Scientist: The starting design is a 68-residue minibinder against an NAD-dependent epimerase/dehydratase domain-containing protein from Cyanobacteriota.

The target sequence is MPQAEAMAQTPSPPGPWSGRRIGITGARGSLGRSLSQSFRQQGADVTGLTHSEPPQHVSADGPDRWVRWSCGEEAQLESCLAELDILVINHGINPQGNQTPEDVDRALEINALSSWRLMQRFERLVAQASDDRPRELWVNTSEAEIQPAISPVYELSKRLIGQLVSLRGANLTPEQRRRLRIRKLVLGPFRSDLNPIGVMTAGFVARQILVMARLNLSLIIVTPNPLTYLLMPLNELGRWTYSKALNRRDR

The starting binder is MSEETVERTLEMIKDKLRDFVKSGDVSKLGEFFEELYSILTSNFPPEELGDAFLLVTIAFEEVKEEFS

Folding the sequences together gives this model.
Amino acid sequence: MPQAEAMAQTPSPPGPWSGRRIGITGARGSLGRSLSQSFRQQGADVTGLTHSEPPQHVSADGPDRWVRWSCGEEAQLESCLAELDILVINHGINPQGNQTPEDVDRALEINALSSWRLMQRFERLVAQASDDRPRELWVNTSEAEIQPAISPVYELSKRLIGQLVSLRGANLTPEQRRRLRIRKLVLGPFRSDLNPIGVMTAGFVARQILVMARLNLSLIIVTPNPLTYLLMPLNELGRWTYSKALNRRDR
Amino acid sequence: MSEETVERTLEMIKDKLRDFVKSGDVSKLGEFFEELYSILTSNFPPEELGDAFLLVTIAFEEVKEEFS
Repeated sequence: MPQAEAMAQTPSPPGPWSGRRIGITGARGSLGRSLSQSFRQQGADVTGLTHSEPPQHVSADGPDRWVRWSCGEEAQLESCLAELDILVINHGINPQGNQTPEDVDRALEINALSSWRLMQRFERLVAQASDDRPRELWVNTSEAEIQPAISPVYELSKRLIGQLVSLRGANLTPEQRRRLRIRKLVLGPFRSDLNPIGVMTAGFVARQILVMARLNLSLIIVTPNPLTYLLMPLNELGRWTYSKALNRRDR
Repeated sequence: MSEETVERTLEMIKDKLRDFVKSGDVSKLGEFFEELYSILTSNFPPEELGDAFLLVTIAFEEVKEEFS
């Protein structure tokens, strides 16, 4: 009785992401799991969007639930996407040193074109929503947009999606910007099966992403390479300024 | 990093960004990079530059909002 009464008088404050409905592609991967965990710990509801058979049970270090989909069949996500406040596009492959034409096609399809189609679909759903509640689209590109990567096919695919994200962001109308924020996640290497010696963990990267998002940043950079923090905003500035000059926003 | 230095440096960067954006001349981006690098290295010691480079992103976001 006394202990129950005391706990009833001291409710936990809602987390910073409380009430937000988050969808994450690539949620089975290291960063996807870490993002899911960080969002859930901060009050969000997380749906993992997966190509694979969903796990049999929900774990604390993953999404609250799973929805299956395949690249090229983005329409499968229509009803799920319509319910989200934030879509995080985080899926991808790394062909490593493989450079066959099929490896190139697959990397471009999965890392760039599938992501681009998801972006377009989510943007249309946001435009059609009956309320004007702001939504967000977070796209995991890479430091490889402006720095060499060990895998040249991976680098090529990330440069493509990175440019597509910048193009869409620069060309949103003021009405579209009130309803949709596009964020770019420019991530350096972090510890994984392919980079076991990396200084950053996926958990650290996920936490930094959420911190930067709360600082009202649409360009989110997390990397041990300080030069990227200078070069990437300059690259985006060039892209944005060129788009503005061509469109003449003073009309 | 002192709060005063951060605030002063941020405003210097924003002023340069505004000039660059108003010009619309993307061919000047390299020259603009050199100006930013000079501003940052003049106001912060080497061990603080990683954190100070975040000011470039902050300034870009704020100036972009002004031109929205």

How does it sit on the target?

Colleague: Its three helices cover a largely hydrophobic, helical patch. Binder L17, F20 and V21 in helix 1 lie against target L237 and W240, while L29, F32 and F33 in helix 2 cover target L230, L231, L234 and L237. Helix 3 runs from target P226 to W240, and its E61 hydrogen-bonds to the target backbone at S218 and L219. All structures and binding outcomes here are computer predictions, not measurements.

Scientist: What happens with V26->A, in the loop after the binder's first helix?

Colleague: Expected binding is about the same, so the start remains the best design so far. Valine rests on target T241. The alanine version cannot be placed reliably, but the result suggests that valine's extra carbons contribute little here.

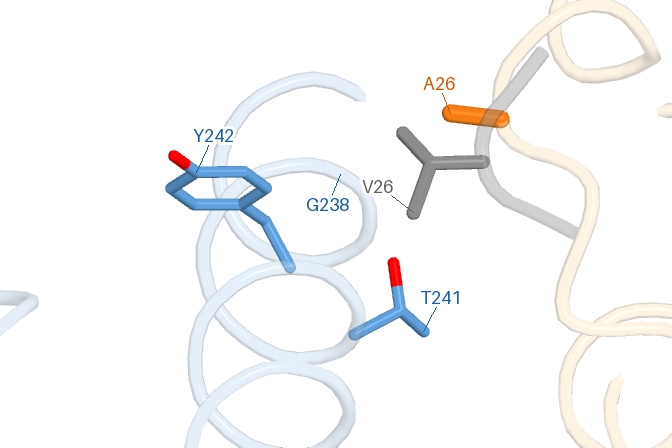
V26->A near target G238, T241 and Y242, with the old side chain gray, the new one orange and target residues blue. The close-ups each come from a single predicted structure, whose polar contacts are dashed; the text goes by what most predictions agree on, which may be fewer bonds.

Scientist: How about F60->W with E61->I, both in helix 3?

Colleague: That candidate is expected to be a weaker binder and is dropped. Binder F60 lies against target E236 and L237, and E61 bonds to the target backbone. Tryptophan may crowd its site, and isoleucine's side chain cannot hydrogen-bond, but the new structure is uncertain and either replacement could be responsible.

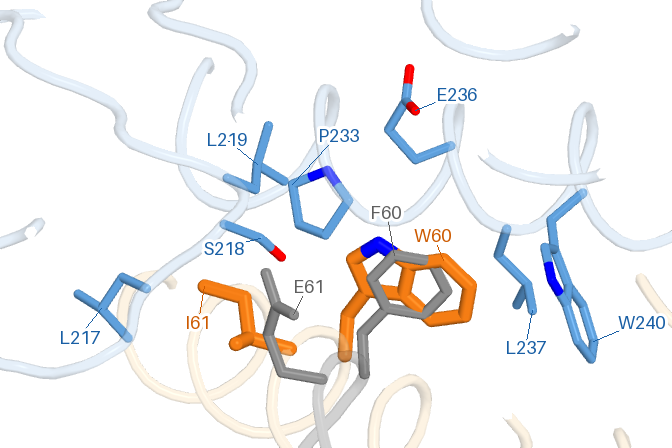
F60->W and E61->I with target L217, S218, L219, E236 and L237.

Scientist: And V56->K, in the same helix?

Colleague: A weaker binder is expected, so valine stays. It sits against target L230 and P233, both nonpolar. Lysine has no dependable modelled position, but burying a long, charged side chain there would probably be costly.

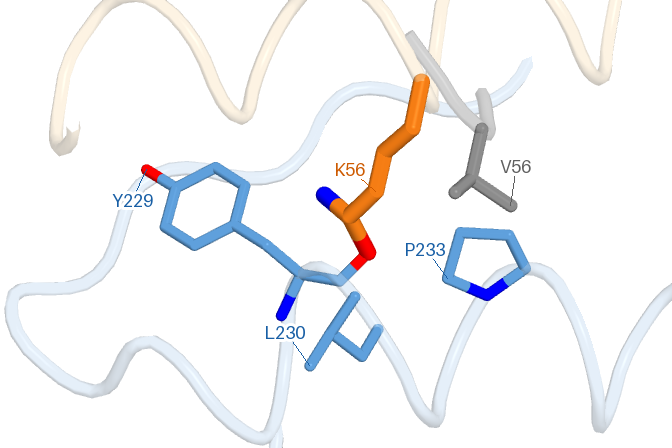
V56->K beside target Y229, L230 and P233.

Scientist: What does F67->M do, at the end of helix 3?

Colleague: It leaves predicted binding about level and is not kept. Phenylalanine leans on target W240, and its backbone hydrogen-bonds to target K244. Methionine only grazes W240 and that bond disappears, while binder V26 gains contact with target G238. The ring seems dispensable.

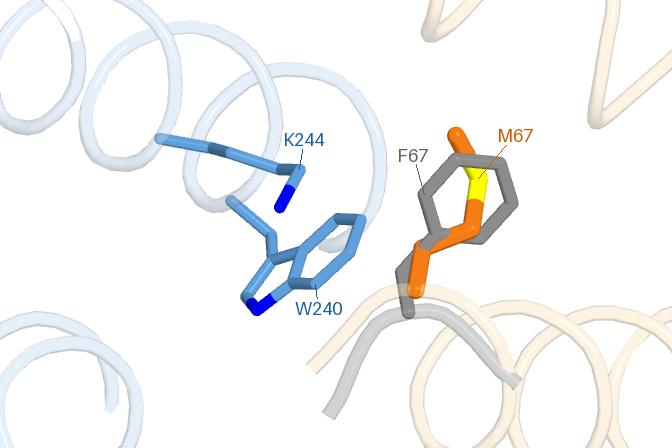
F67->M beside target W240 and K244.

Scientist: Suppose F33->N in helix 2 comes with F53->Y in helix 3?

Colleague: The candidate is expected to bind about as well, and neither replacement is adopted. Binder F33 covers target L230, L231 and L234, while F53 meets target P226, Y229 and L230. Both positions become more polar, and without a trustworthy new structure, the contacts do not explain why that is tolerated.

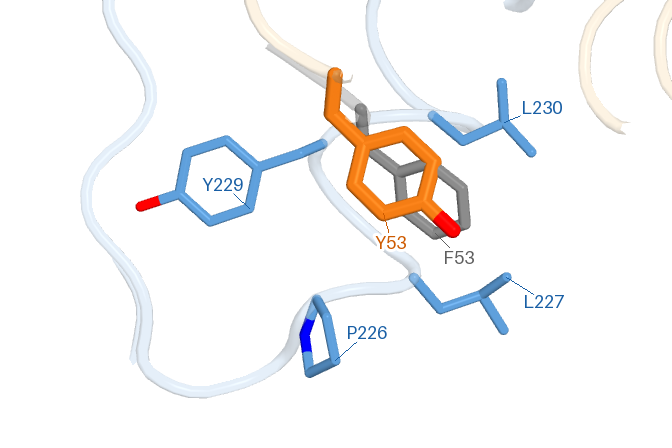
F53->Y among target P226, L227, Y229 and L230.

Scientist: Back at the end of helix 3, what about F67->H?

Colleague: No real change in binding is expected, so F67 remains. Histidine keeps a ring against target W240 but lacks the backbone bond to target K244. As with methionine, that bond appears to matter little.

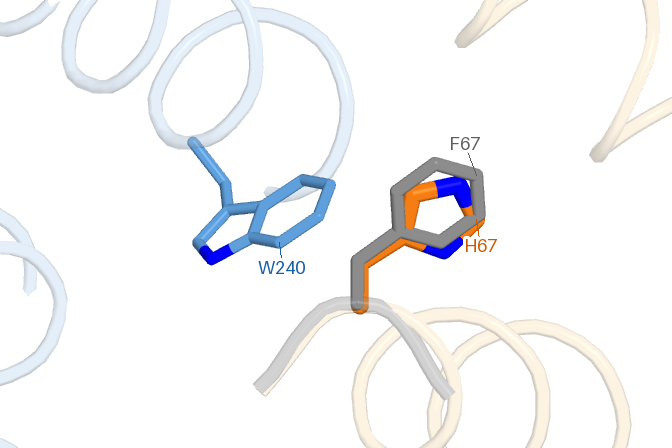
F67->H next to target W240.

Scientist: What comes of F32->L in helix 2?

Colleague: It is expected to be a much stronger binder and becomes the best design so far. Phenylalanine touches target L234 and L237, whereas leucine touches only L234. New contacts appear elsewhere, though: binder F20 reaches target G238, V21 reaches target L237, and Y37 reaches target L230. The smaller, still hydrophobic side chain probably lets helices 1 and 2 settle more closely onto the target.

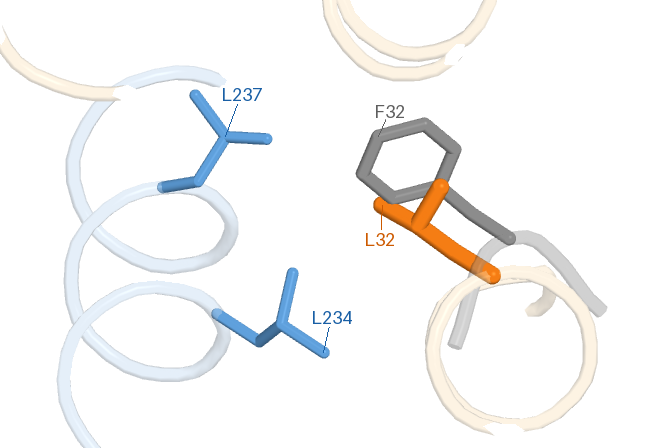
F32->L beside target L234 and L237.

Scientist: On that design, what about V26->L in the loop and S68->D at the binder's C-terminus?

Colleague: Predicted binding is much the same, and neither is carried forward. Leucine meets target G238, T241 and Y242, just as valine now does. Aspartate makes fuller contact with target R177 than serine's glancing one, but no salt bridge is modelled despite their opposite charges.

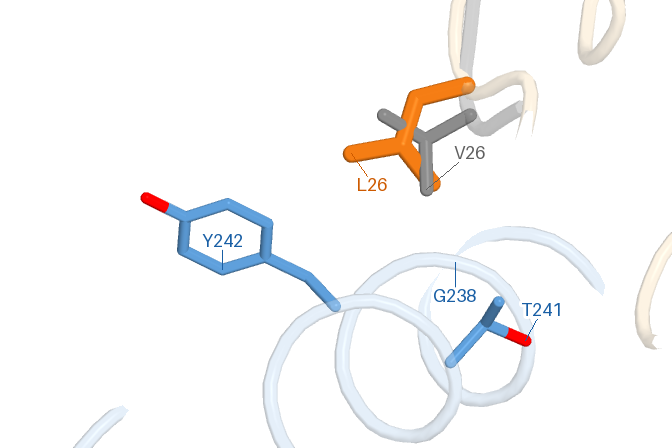
V26->L with target G238, T241 and Y242.

Scientist: How do F53->L and F60->V fare together in helix 3?

Colleague: The pair is expected to give a stronger binder, and both join L32 in the best design so far. Leucine retains the contacts with target P226 and Y229. Valine keeps target P233 and L237 while giving up L219 and E236, and binder K64 now reaches L237 too. Compact side chains may seat this helix better than rings do, although the credit cannot be divided between them.

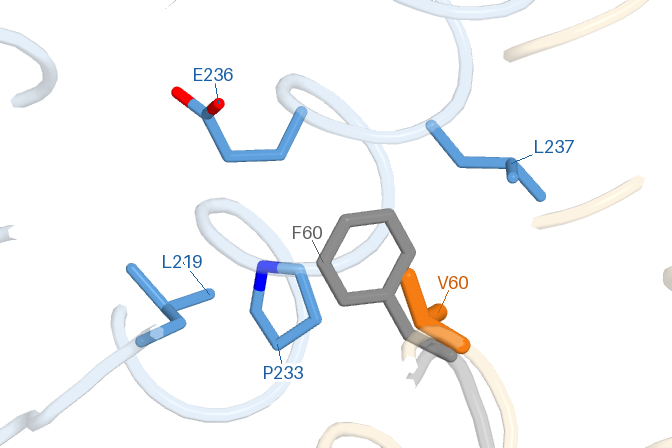
F60->V among target L219, P233, E236 and L237.

Scientist: What if L32->F is combined with S68->Y?

Colleague: This candidate is expected to be a much weaker binder and is set aside. Tyrosine trades serine's hydrogen bond to target R177 for one to the backbone of target L172, and touches target P174, R177, W240 and K244. Meanwhile, phenylalanine hardly reaches target L234, which leucine sits against, and binder F20 loses target T241. The earlier result at position 32 makes that ring the likelier cause, though tyrosine's effect is not isolated. A wider spread of contacts need not mean a better fit.

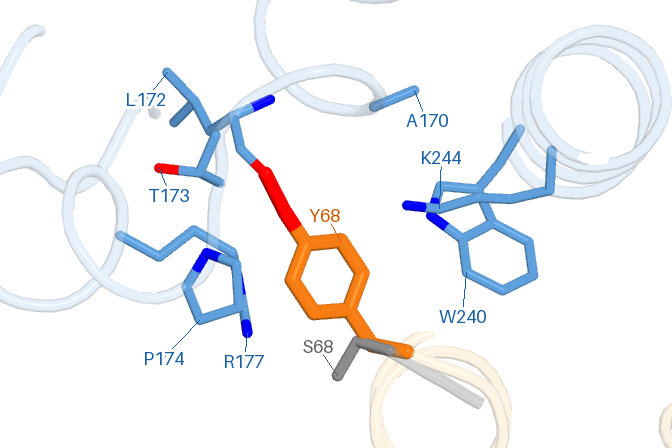
S68->Y with target L172, P174, R177, W240 and K244.

Scientist: And S68->E alone?

Colleague: It is expected to be a comparable binder, so serine stays. In place of serine's hydrogen bond, glutamate forms a salt bridge with target R177 and a hydrogen bond to target W240. At a chain end, the cost of shedding water and losing mobility may cancel such gains.

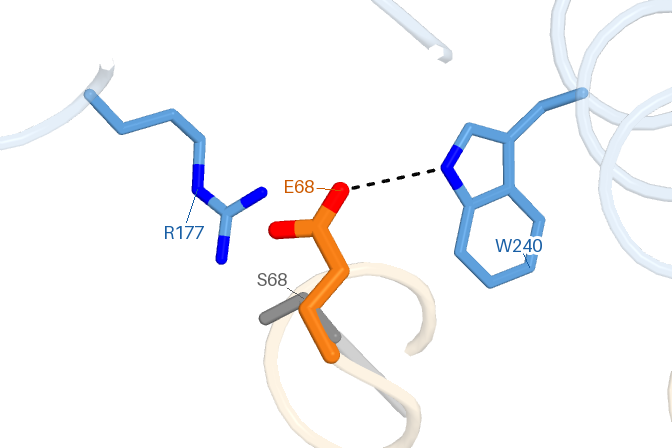
S68->E beside target R177 and W240.

Scientist: What about E61->H in helix 3, along with S68->I?

Colleague: The expectation is a weaker binder, and both are discarded. Histidine still touches target L217, but replaces glutamate's bonds to the S218 and L219 backbone with one to the backbone of target N216. Isoleucine contacts target R177 without serine's hydrogen bond, and binder L54 picks up target M212. A carboxylate suits backbone NH groups, so losing E61 is a plausible cause, though the two replacements are not separated.

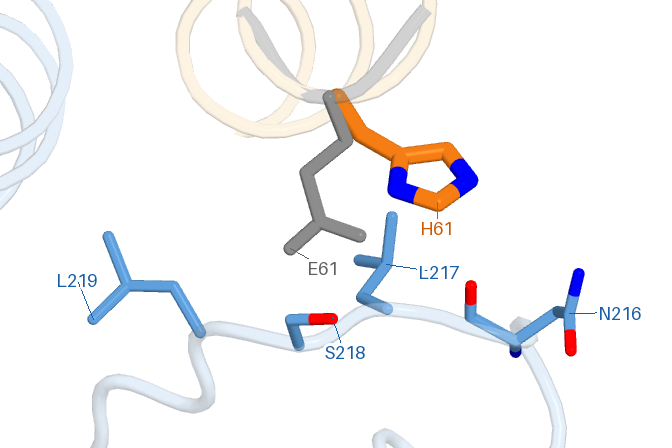
E61->H near target N216, L217, S218 and L219.

Scientist: Further along helix 3, what does K64->G do?

Colleague: It is expected to make a weaker binder, so lysine is retained. Lysine lies against target L237 and W240, which suit the hydrocarbon part of its side chain. Glycine keeps only a trace of the W240 contact, and its flexibility may also destabilize the helix.

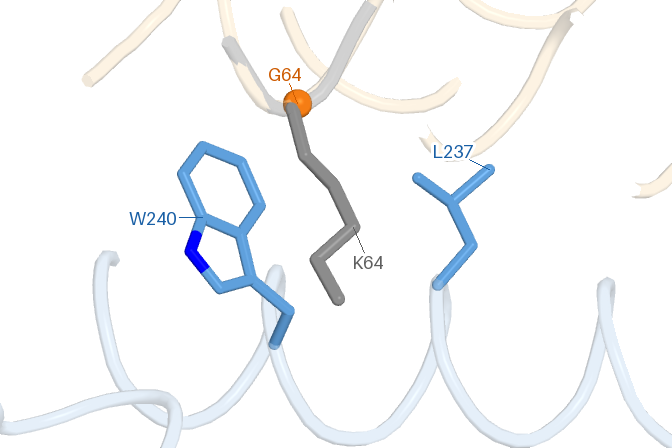
K64->G beside target L237 and W240.

Scientist: How does L32->I in helix 2 compare?

Colleague: The two are expected to bind about equally, and leucine stays. Each contacts target L234. This position seems to accept either branching pattern in a medium-sized aliphatic side chain.

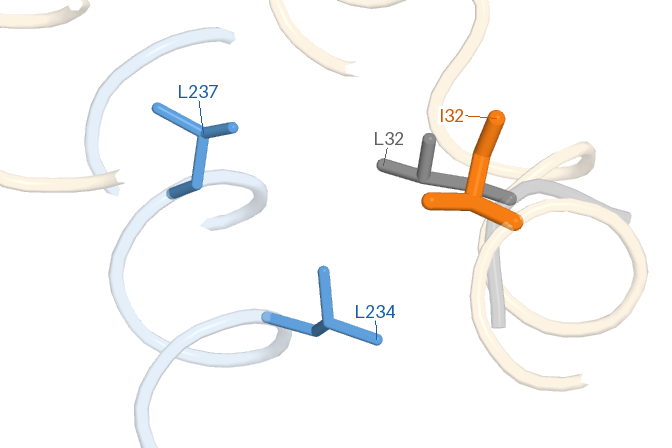
L32->I with target L234 and L237.

Scientist: And L53->V in helix 3?

Colleague: Predicted binding holds steady, so L53 remains. Valine keeps target Y229 but no longer reaches target P226, which suggests that the proline contact adds little.

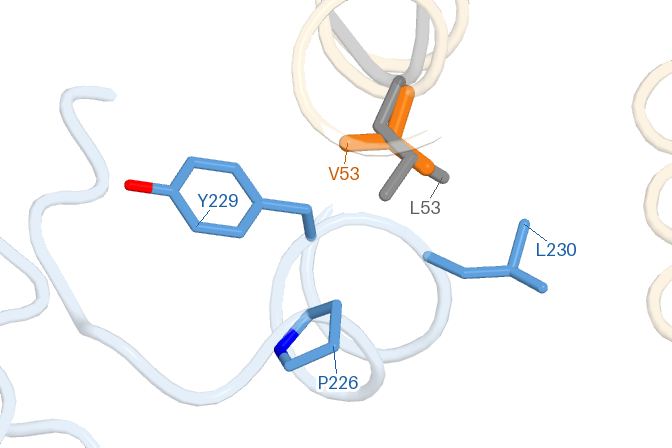
L53->V near target P226, Y229 and L230.

Scientist: What happens with L36->V in helix 2?

Colleague: This candidate is expected to be a stronger binder and becomes the best design so far. Valine touches target L230 and L234, as leucine does, while binder V56 shifts from target L230 to L234. The shorter side chain may let helices 2 and 3 fit around L234 more snugly, although the contacts alone do not establish that.

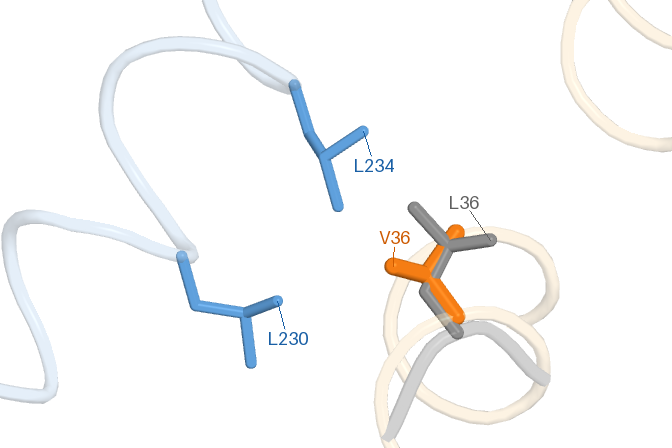
L36->V beside target L230 and L234.

Scientist: What about F20->H in helix 1 with F67->Y in helix 3?

Colleague: Together they are expected to give a weaker binder, and neither is kept. Binder F20 spans target L237, G238 and T241, whereas histidine reaches only T241. Tyrosine preserves the contact with target W240. Elsewhere, binder T57 gains target P233 and V36 loses target L230. Since position 67 tolerates other replacements, the smaller, more polar ring at 20 is the likelier cause.

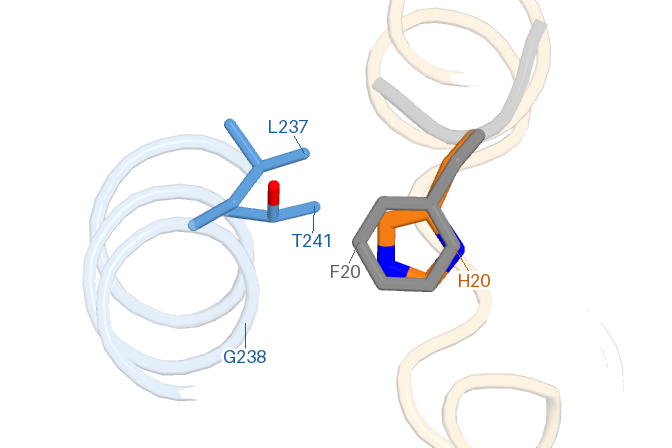
F20->H with target L237, G238 and T241.

Scientist: Which design is best overall?

Colleague: The one carrying F32->L, L36->V, F53->L and F60->V. It is expected to be a much stronger binder than the start, and its interface is modelled with confidence.

Its sequence is MSEETVERTLEMIKDKLRDFVKSGDVSKLGELFEEVYSILTSNFPPEELGDALLLVTIAVEEVKEEFS

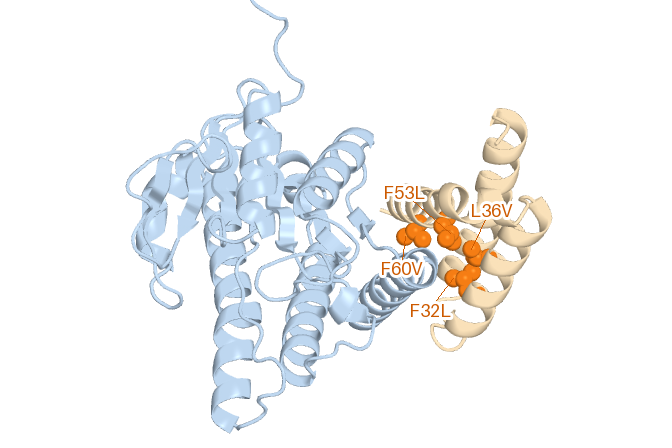
The whole final complex, with the target pale blue, the binder pale orange and side chains that differ from the start as orange spheres.

Scientist: So what does this target want from a binder?

Colleague: The predictions favor a close hydrophobic fit over target L230, P233, L234 and L237, made with modest side chains. In the binder, that means leucine or isoleucine at 32 and valine at 36 and 56. Valine at 60 and leucine at 53 are favored as a pair, with valine also acceptable at 53. Around that center, they favor K64's long side chain against target L237 and W240. On the evidence of paired replacements, they also favor keeping binder F20 across the target helix and E61 at the backbone of target S218 and L219.

They argue against phenylalanine at binder position 32, lysine at 56 and glycine at 64, and less certainly against a large ring at 60. Binder positions 26 and 67 appear tolerant, and extra polar bonds at 68 bring no predicted gain.